# Fitting an antibody to ATP synthase subunit delta

A glutamate on an acidic stretch of helix is the landmark of this site on ATP synthase subunit delta from Chlorobium phaeovibrioides. Both the heavy chain (HC) and light chain (LC) of the starting antibody Fv reach it.

Target: MSSVIASRRYAYAFLSAAEAGGFLETVTGEMQMVGETLAASRDLQRALASPLINADRKTHLLEEIFAEAVGDKMMLFLRLIAHKKRAGILGGITQEFAALLDEKNGIVNAAVTSATELSDSQQKALSRSLEGYTGKKVRSAMKIDESLIGGLSVKIGDTIFDGSVRHQLQLLREKLVAVEA

Starting antibody: VH: DVQLQESGPSLVKPSQTLSLTCSVTGDSKEYTRYSWIRKFPGNRLEYMGYVRLDGSTYYNPSLKSRISITRDTSKNQYYLDLNSVTTEDTATYYCANGGLAYWGQGTLVTVSA VL: DIVLTQSPATLSVTPGNSVSLSCRASQSVILLFHWYQQKSHESPRLLIKYIKQSVSGIPSRFSGSGSGTDFTLSINSVETEDFGMYFCQQSYLGSKTFGGGTKLEIK

Predicted structure:
């Protein structure tokens, strides 16, 4: 089983339990904090992935970092992950949890690359245009690449929209309608 | 924030059991573990152990045969029992949360005949 | 167990000057390393967590650094309220130990 598939399965199971138990709002913030902590420390990532550190020791490691920062449900989940010898994919689990939550909330993530920095009004206009075409809320991540000759590039999932923003949004709309048909 | 207060006898005779109480007030449901730590004459600190909300414990191996840490969730209190004490157990005893961010005031316990 | 060795045992400083306190671990503790202050007649106070993370309510003149086995607490422009004992502490893999302490005193 690939680490991505396993990560998504654990994330889905925890999200489902949190919805059913009424604690989703609480664990959403906690999961984000866990992911940020892992991203900030390569040593922690290596320790959690190490086959030389057994499950009991990885459980103690997670408790020393998180037990005072997260509630009982999140800490129980972290201990389960260590017990199942999956502590090494915890970063992936946090990423898949965020992705599943975005899907649940109708949020689409857009990677926007432009030749020059977009003004606040241009960013708002782009967001409204993307929301109009997708029918969903759009979260944009901005990047500047001066090698673009003109306009901007927008990536949503595996789809890249290059050149005129208006034209590319029309093509995206046509693609999304075809998928639902 | 959580506030912690140690209480118990200040004098204990050798071979007896030292028993202390940690009373927790404020936002008492925020933490999952509560610890005991002691400071010997000469400024040496020793971590003794903790208890989790579910009653499970961790004990310093050097104390494992003599220590018991328990809880009463209805009173929001945590207890230290140290059996068969000697004069070498004379110390200031602190309770704290599991992450050792919040400590009680400490209570000096003297073990003397 | 993991032994933490603090140096120097005593450090005399004139207020306004900066100092560094050293702690060496007998083996790597990754990021599970913290600094505490204890003034006379007070309980220990957490100053720096996870090597270098700030703690709410602690003056910015306190900072931590280090990696692996060698760790440093820095105090920029020492103030009179800073005198007292300083302890390092590690929590790696269930083990919890403190250093022997450094006494910071007025010169």
């Amino acid at each position: 089983m690939s680490s991505v598939i396993a990560s998504r399965r654990y994330a889905y199971a925890f999200l489902s339990a949190a919805e059913a138990g009424g604690f989703l709002e609480t664990v959403t913030g906690e999961m984000q904090m866990v992911g940020e902590t892992l991203a900030a420390s390569r040593d922690l990532q290596r320790a959690l992935a190490s086959p030389l550190i057994n499950a009991d020791r990885k459980t103690h490691l997670l408790e020393e970092i998180f037990a005072e920062a997260v509630g009982d449900k999140m800490m129980l989940f972290l201990r389960l992950i260590a017990h199942k010898k999956r502590a090494g994919i915890l970063g992936g689990i946090t990423q898949e949890f965020a992705a599943l939550l975005d899907e649940k909330n109708g949020i689409v993530n857009a990677a926007v690359t432009s030749a020059t920095e977009l003004s606040d009004s241009q960013q708002k206009a782009l967001s409204r245009s993307l929301e109009g075409y997708t029918g969903k809320k759009v979260r944009s991540a901005m990047k500047i690449d001066e090698s673009l000759i003109g306009g901007l590039s927008v990536k949503i999932g595996d789809t890249i929209f290059d050149g005129s923003v208006r034209h590319q949004l029309q093509l995206l709309r046509e693609k999304l309608v075809a998928v639902e048909a | 924030d959580v506030q912690l207060q140690e209480s118990g006898p200040s004098l204990v005779k050798p071979s007896q059991t030292l028993s202390l109480t940690c009373s927790v007030t404020g936002d008492s449901k925020e933490y999952t573990r509560y610890s005991w730590i002691r400071k010997f004459p000469g400024n040496r600190l020793e971590y003794m152990g903790y208890v989790r909300l579910d009653g499970s414990t961790y004990y310093n191996p050097s104390l494992k045969s003599r220590i018991s840490i328990t809880r009463d969730t209805s009173k929001n209190q945590y207890y230290l029992d140290l059996n068969s004490v000697t004069t070498e157990d004379t110390a200031t005893y602190y309770c704290a949360n599991g992450g050792l961010a919040y400590w009680g005031q400490g209570t000096l316990v003297t073990v003397s005949a | 167990d993991i032994v933490l060795t603090q140096s120097p045992a005593t450090l005399s400083v004139t207020p306004g000057n900066s100092v560094s306190l050293s702690c060496r671990a007998s083996q790597s503790v990754i990021l599970l390393f913290h600094w505490y202050q204890q003034k006379s007649h007070e309980s220990p106070r957490l100053l720096i967590k996870y090597i270098k993370q700030s703690v709410s309510g602690i003056p910015s003149r306190f900072s931590g650094s280090g990696s692996g086995t060698d760790f440093t607490l820095s105090i920029n422009s020492v103030e009179t309220e800073d005198f007292g004992m300083y302890f390092c502490q590690q929590s790696y893999l269930g083990s919890k130990t403190f250093g022997g302490g450094t006494k910071l005193e007025i010169k």

Numbering is sequential along each chain. That glutamate, target E64, forms salt bridges with HC R33 and LC K96. HC R33 also pairs with target E68 and HC R52 with target E63, while LC L32 rests against hydrophobic target L61 and I65. All structures and outcomes here are computed predictions, not measurements.

## HC G98K

Q: What does HC G98K, a lysine in CDR-H3, do?

A: Predicted affinity decreases, so the starting design remains the running best. The glycine only grazes target E68. Lysine suits that charge, but the mutant cannot be placed reliably, perhaps because the loop lacks room for a long side chain.

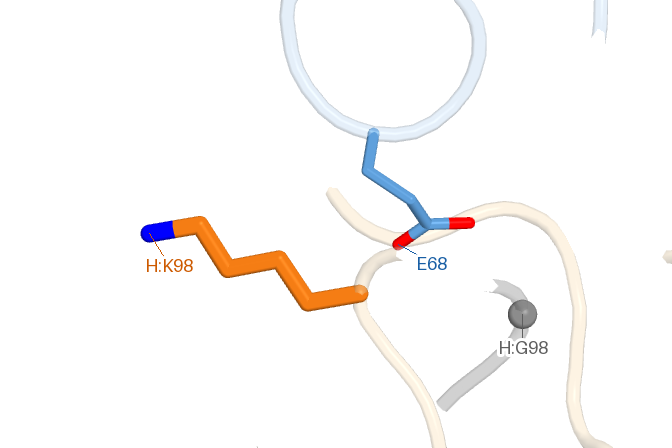
HC G98K is overlaid on the earlier pose near target E68, with the old side chain gray, the new orange and target residues blue. Throughout, dashed lines are the polar contacts of just the one model drawn; the discussion ignores those that don't recur across predictions.

## HC R33N

Q: How does HC R33N in CDR-H1 fare?

A: It is predicted to bind far more weakly and is dropped. Arginine bridges target E64 and E68, whereas the mutant finds no convincing position. Short, neutral asparagine probably cannot replace that reach and charge.

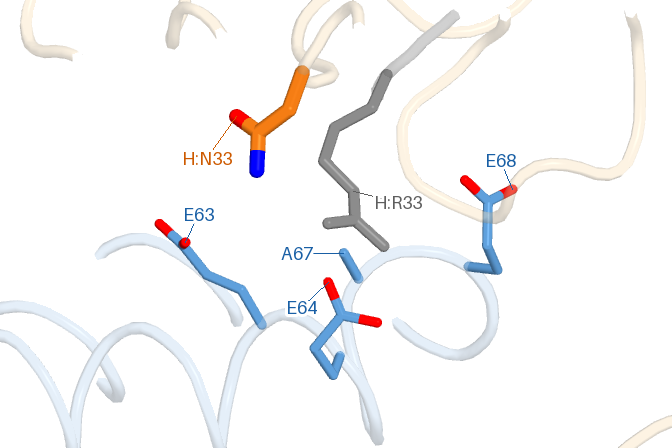
HC R33N is shown with target E63, E64, A67 and E68.

## HC R33F/G99E

Q: What follows from HC R33F/G99E?

A: A large predicted loss follows, and neither mutation stays. The binding geometry is uncertain. Phenylalanine cannot form arginine's salt bridges, and glutamate adds negative charge where glycine brushes target E68. Either could be responsible.

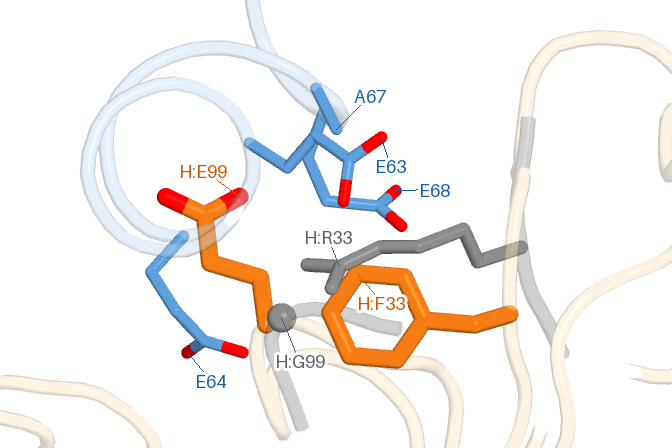
HC R33F/G99E appears with target E63, E64, A67 and E68.

## HC T32P

Q: How does proline in CDR-H1, HC T32P, compare?

A: Computed binding goes up, making this the running best. Threonine hydrogen-bonds to the backbone of target A67; proline instead nestles against A67 and E68. Its ring may offer a closer fit or steady the loop.

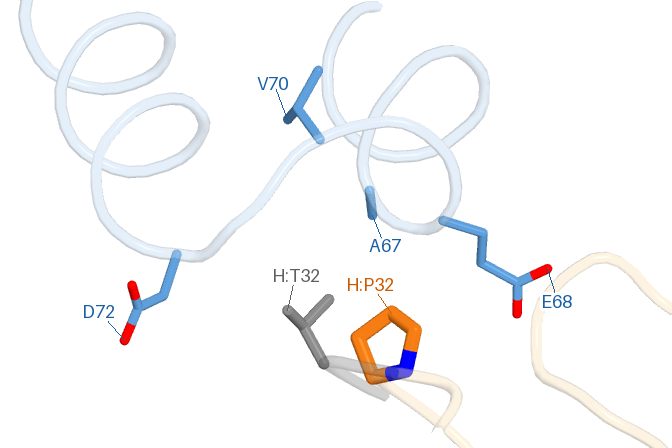
HC T32P is drawn with target A67, E68, V70 and D72.

## LC L93D/G94R

Q: What happens when LC L93D/G94R adds charges to CDR-L3?

A: Predicted affinity increases, and both mutations join the running best. Leucine's packing against target R57 dwindles to a light touch from aspartate. Arginine, replacing a glycine that skims target H60, finds no lasting partner. Elsewhere, LC L31 gains target S41 and LC S91 stops packing against target E64. These contacts do not explain the gain.

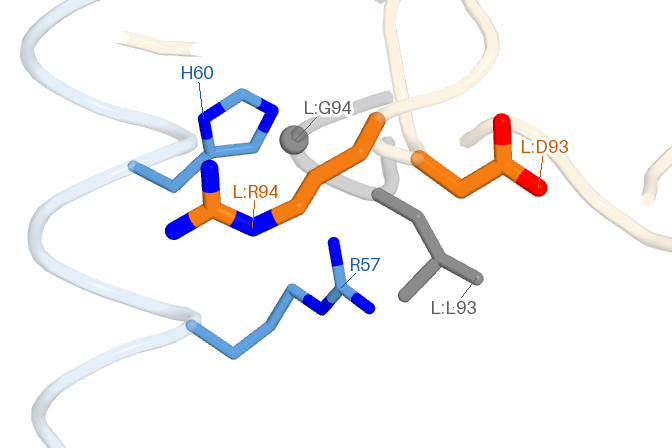
LC L93D/G94R is shown with target R57 and H60.

## LC S91V

Q: What is the effect of LC S91V in the same loop?

A: Computed binding is about unchanged, so serine stays. Valine adds packing against target E64, but both residues hydrogen-bond to target H60 through their backbone, which may explain the tolerance.

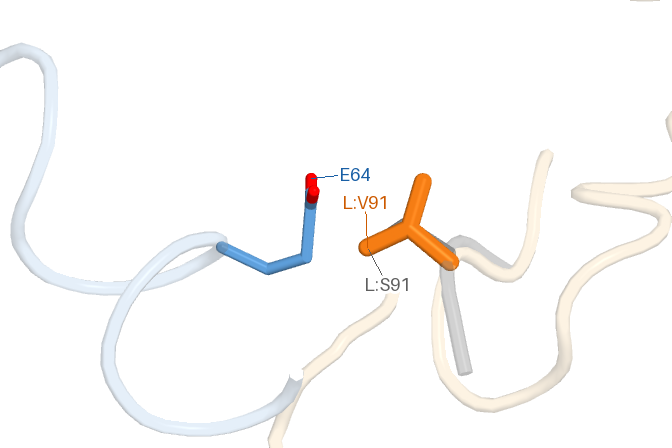
LC S91V appears beside target E64.

## HC N97E/LC I30R

Q: How does HC N97E/LC I30R, spanning CDR-H3 and CDR-L1, fare?

A: This mutant is far less likely to bind, by the model, and is discarded. Beforehand, the asparagine lightly touches target E68 and the isoleucine lies against target D43 and L44; afterward, no dependable arrangement emerges. Glutamate may repel E68, or arginine may fit poorly, but their effects cannot be separated.

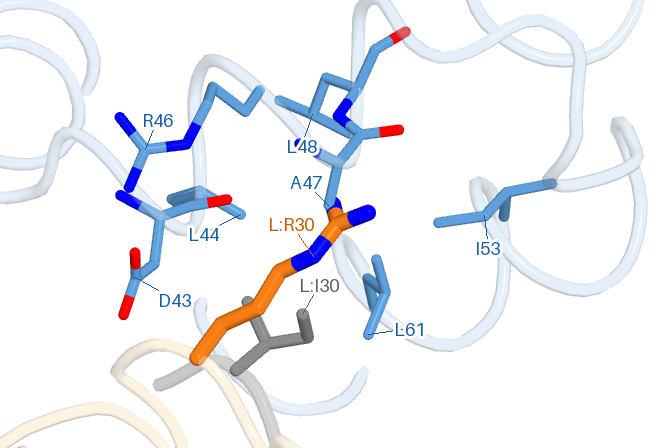
LC I30R is overlaid on the earlier pose with target D43, L44, R46, A47, L48, I53 and L61.

## HC G99T

Q: What does HC G99T do in CDR-H3?

A: Predicted affinity holds roughly level, and the running best stands. Where glycine hardly meets target E68, threonine packs against it and hydrogen-bonds through backbone and side chain. However, HC R33 loses its salt bridge to E68, among other shifts, so gains and losses may cancel.

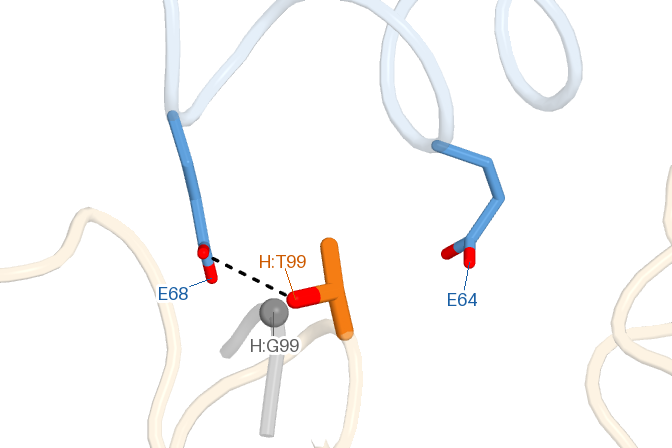
HC G99T is drawn with target E64 and E68.

## LC S91K/Y92Q

Q: How does LC S91K/Y92Q in CDR-L3 compare?

A: It is predicted to bind about as tightly and is not adopted. Lysine keeps the backbone bond to target H60 and adds packing against target E64. Glutamine also keeps a backbone bond to H60, but gives up tyrosine's contacts with target R57 and L61. A new salt bridge from HC R33 to target E63 may help compensate.

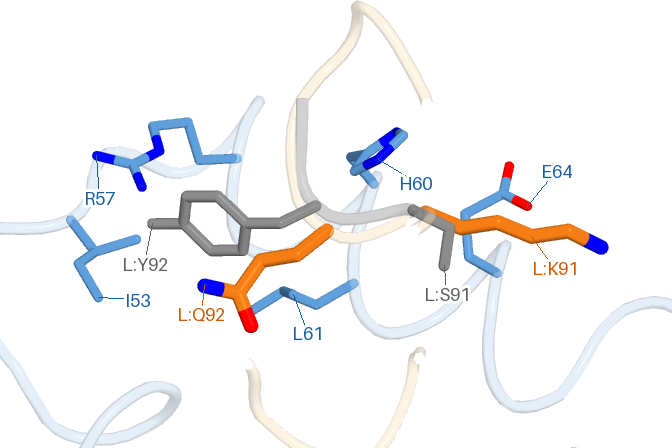
LC S91K/Y92Q appears with target I53, R57, H60, L61 and E64.

## HC R52Y/G98H

Q: What comes of HC R52Y/G98H, in CDR-H2 and CDR-H3?

A: Computed binding goes down, and the pair is set aside. Tyrosine replaces arginine's salt bridge to target E63, and its like-charge proximity to target R79, with hydrogen bonds to both. Histidine bonds to target E64 and E68, while HC R33 trades E68 for E63. The lost ion pairs or added bulk may outweigh the new hydrogen bonds.

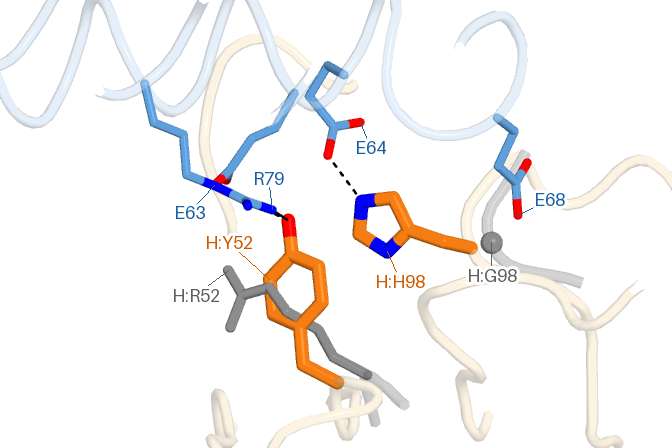
HC R52Y/G98H is shown with target E63, E64, E68 and R79.

## HC Y50N/G99Y

Q: What if HC Y50N/G99Y removes a tyrosine from CDR-H2 and adds one to CDR-H3?

A: The result is a predicted loss, leaving the running best unchanged. Asparagine loses the old tyrosine's glancing contact with target E63 and E64. The new tyrosine hydrogen-bonds to E64 and leans on target E68. The contacts alone do not account for the decline.

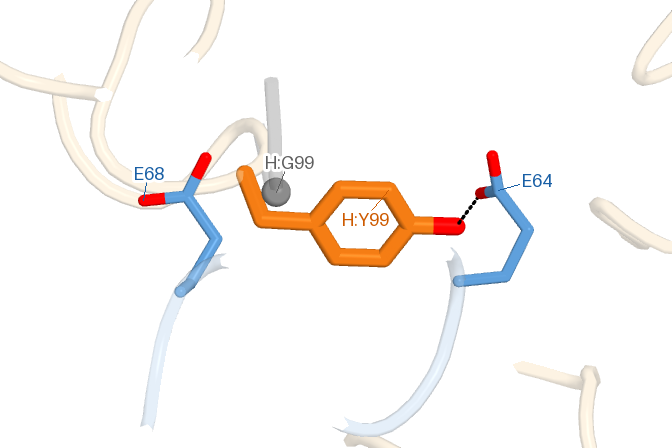
HC G99Y is drawn beside target E64 and E68.

## LC I30E/S91A

Q: How does LC I30E/S91A turn out?

A: The mutant is predicted to bind more weakly and is dropped. Alanine preserves the backbone bond to target H60. Glutamate abandons isoleucine's packing against target D43 and L44 and merely grazes target A47. Repulsion from D43 is plausible, though neither mutation is tested alone.

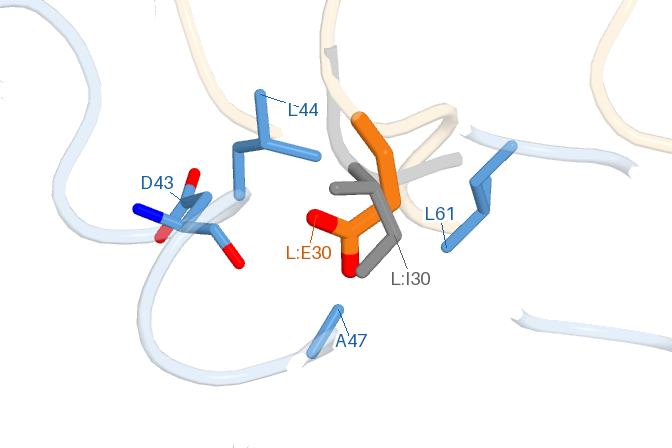
LC I30E appears with target D43, L44, A47 and L61.

## HC G99T/LC I30F

Q: What does the combination HC G99T/LC I30F yield?

A: It yields a predicted gain and becomes the running best. Threonine again engages target E68 as HC R33 releases it. Phenylalanine exchanges isoleucine's partners, target D43 and L44, for R46, A47 and I53. Since HC G99T alone makes little difference, LC I30F appears decisive in this pairing, perhaps because its ring reaches more nonpolar surface.

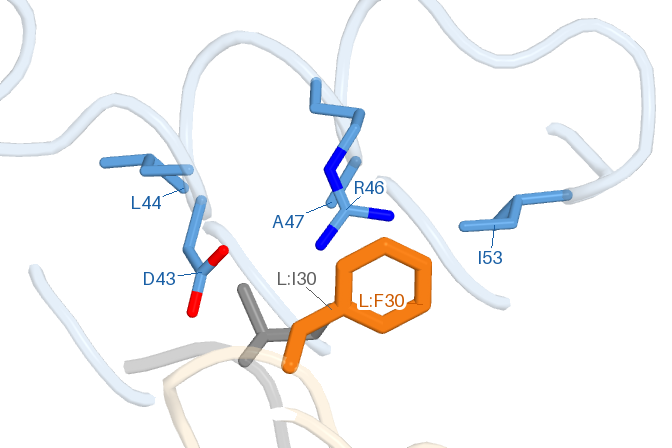
LC I30F is shown with target D43, L44, R46, A47 and I53.

## LC Y92F/D93I

Q: What happens when LC Y92F/D93I makes CDR-L3 more hydrophobic?

A: Computed binding hardly moves, so neither mutation is kept. Phenylalanine retains tyrosine's packing against target I53, R57 and L61, without the backbone bond to R57. Isoleucine lies against R57 but lacks the salt bridge aspartate now makes there. Preserved packing may be sufficient.

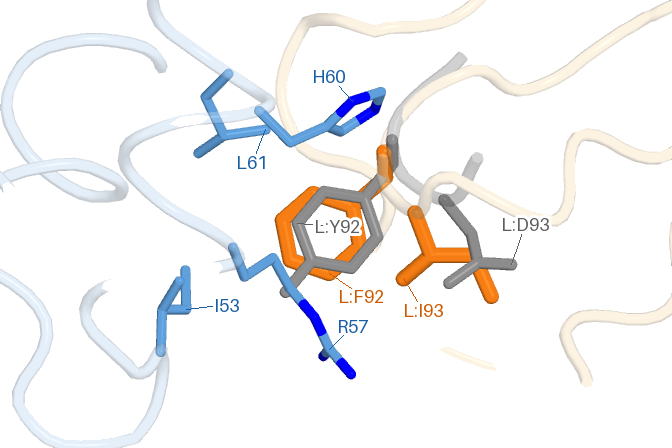
LC Y92F/D93I is drawn with target I53, R57, H60 and L61.

## HC G98R/LC Y92F

Q: How does HC G98R/LC Y92F compare?

A: Predicted affinity decreases sharply, and the running best stands. Arginine replaces glycine's backbone bond to target E68 with a salt bridge and presses against target A67, but HC Y31 loses E68 and HC P32 loses both. Phenylalanine keeps tyrosine's packing and is tolerated in the previous mutant, so crowding by arginine is the likelier, though unproven, cause.

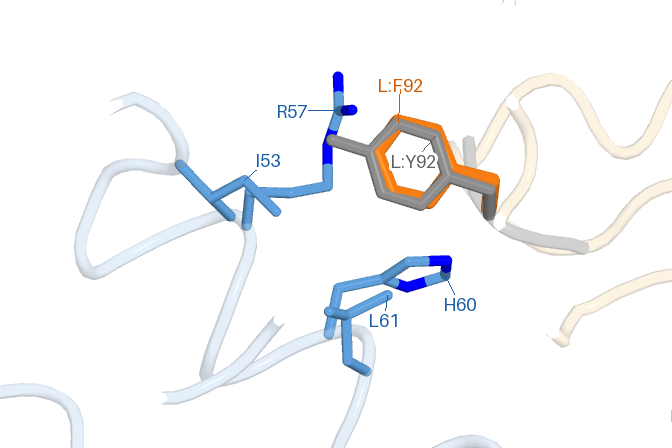
LC Y92F appears with target I53, R57, H60 and L61.

## What this target wants

The overall best carries HC T32P/G99T and LC I30F/L93D/G94R. It has a confidently modelled interface and is predicted to bind far more tightly than the start.

Final antibody: VH: DVQLQESGPSLVKPSQTLSLTCSVTGDSKEYPRYSWIRKFPGNRLEYMGYVRLDGSTYYNPSLKSRISITRDTSKNQYYLDLNSVTTEDTATYYCANGTLAYWGQGTLVTVSA VL: DIVLTQSPATLSVTPGNSVSLSCRASQSVFLLFHWYQQKSHESPRLLIKYIKQSVSGIPSRFSGSGSGTDFTLSINSVETEDFGMYFCQQSYDRSKTFGGGTKLEIK

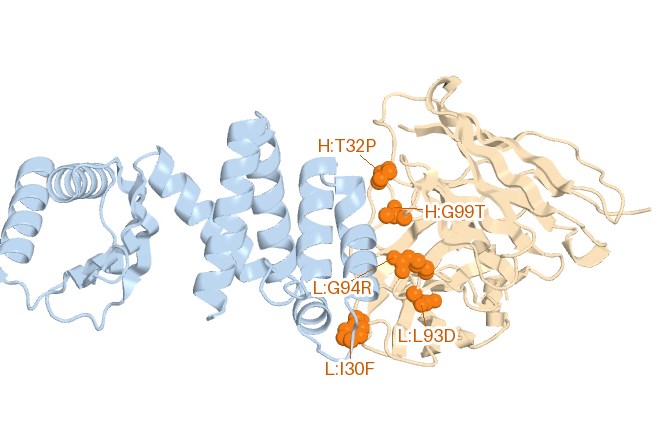
The final complex shows the target in pale blue, the antibody in pale orange and the mutated side chains as orange spheres.

The predictions favor long, positive side chains facing the acidic helix: HC R33 and LC K96 at target E64, and HC R52 at target E63. Around target E68 they favor compact residues, with proline at HC 32, glycine at HC 98, and glycine or threonine at HC 99.

Nonpolar packing suits the neighboring surface, with LC F30 on target A47 and I53, LC L31 and L32 on target L44, I65 and L61, and LC Y92 alongside. LC D93 and R94 end up in salt bridges with target R57 and D56, respectively, although LC 91 to 93 tolerate several substitutions.

The predictions argue against replacing HC R33 or putting bulk at HC 98, even with a complementary charge. Less certainly, because the evidence comes from paired mutations, they disfavor charge at LC 30 and glutamate at HC 97 or 99.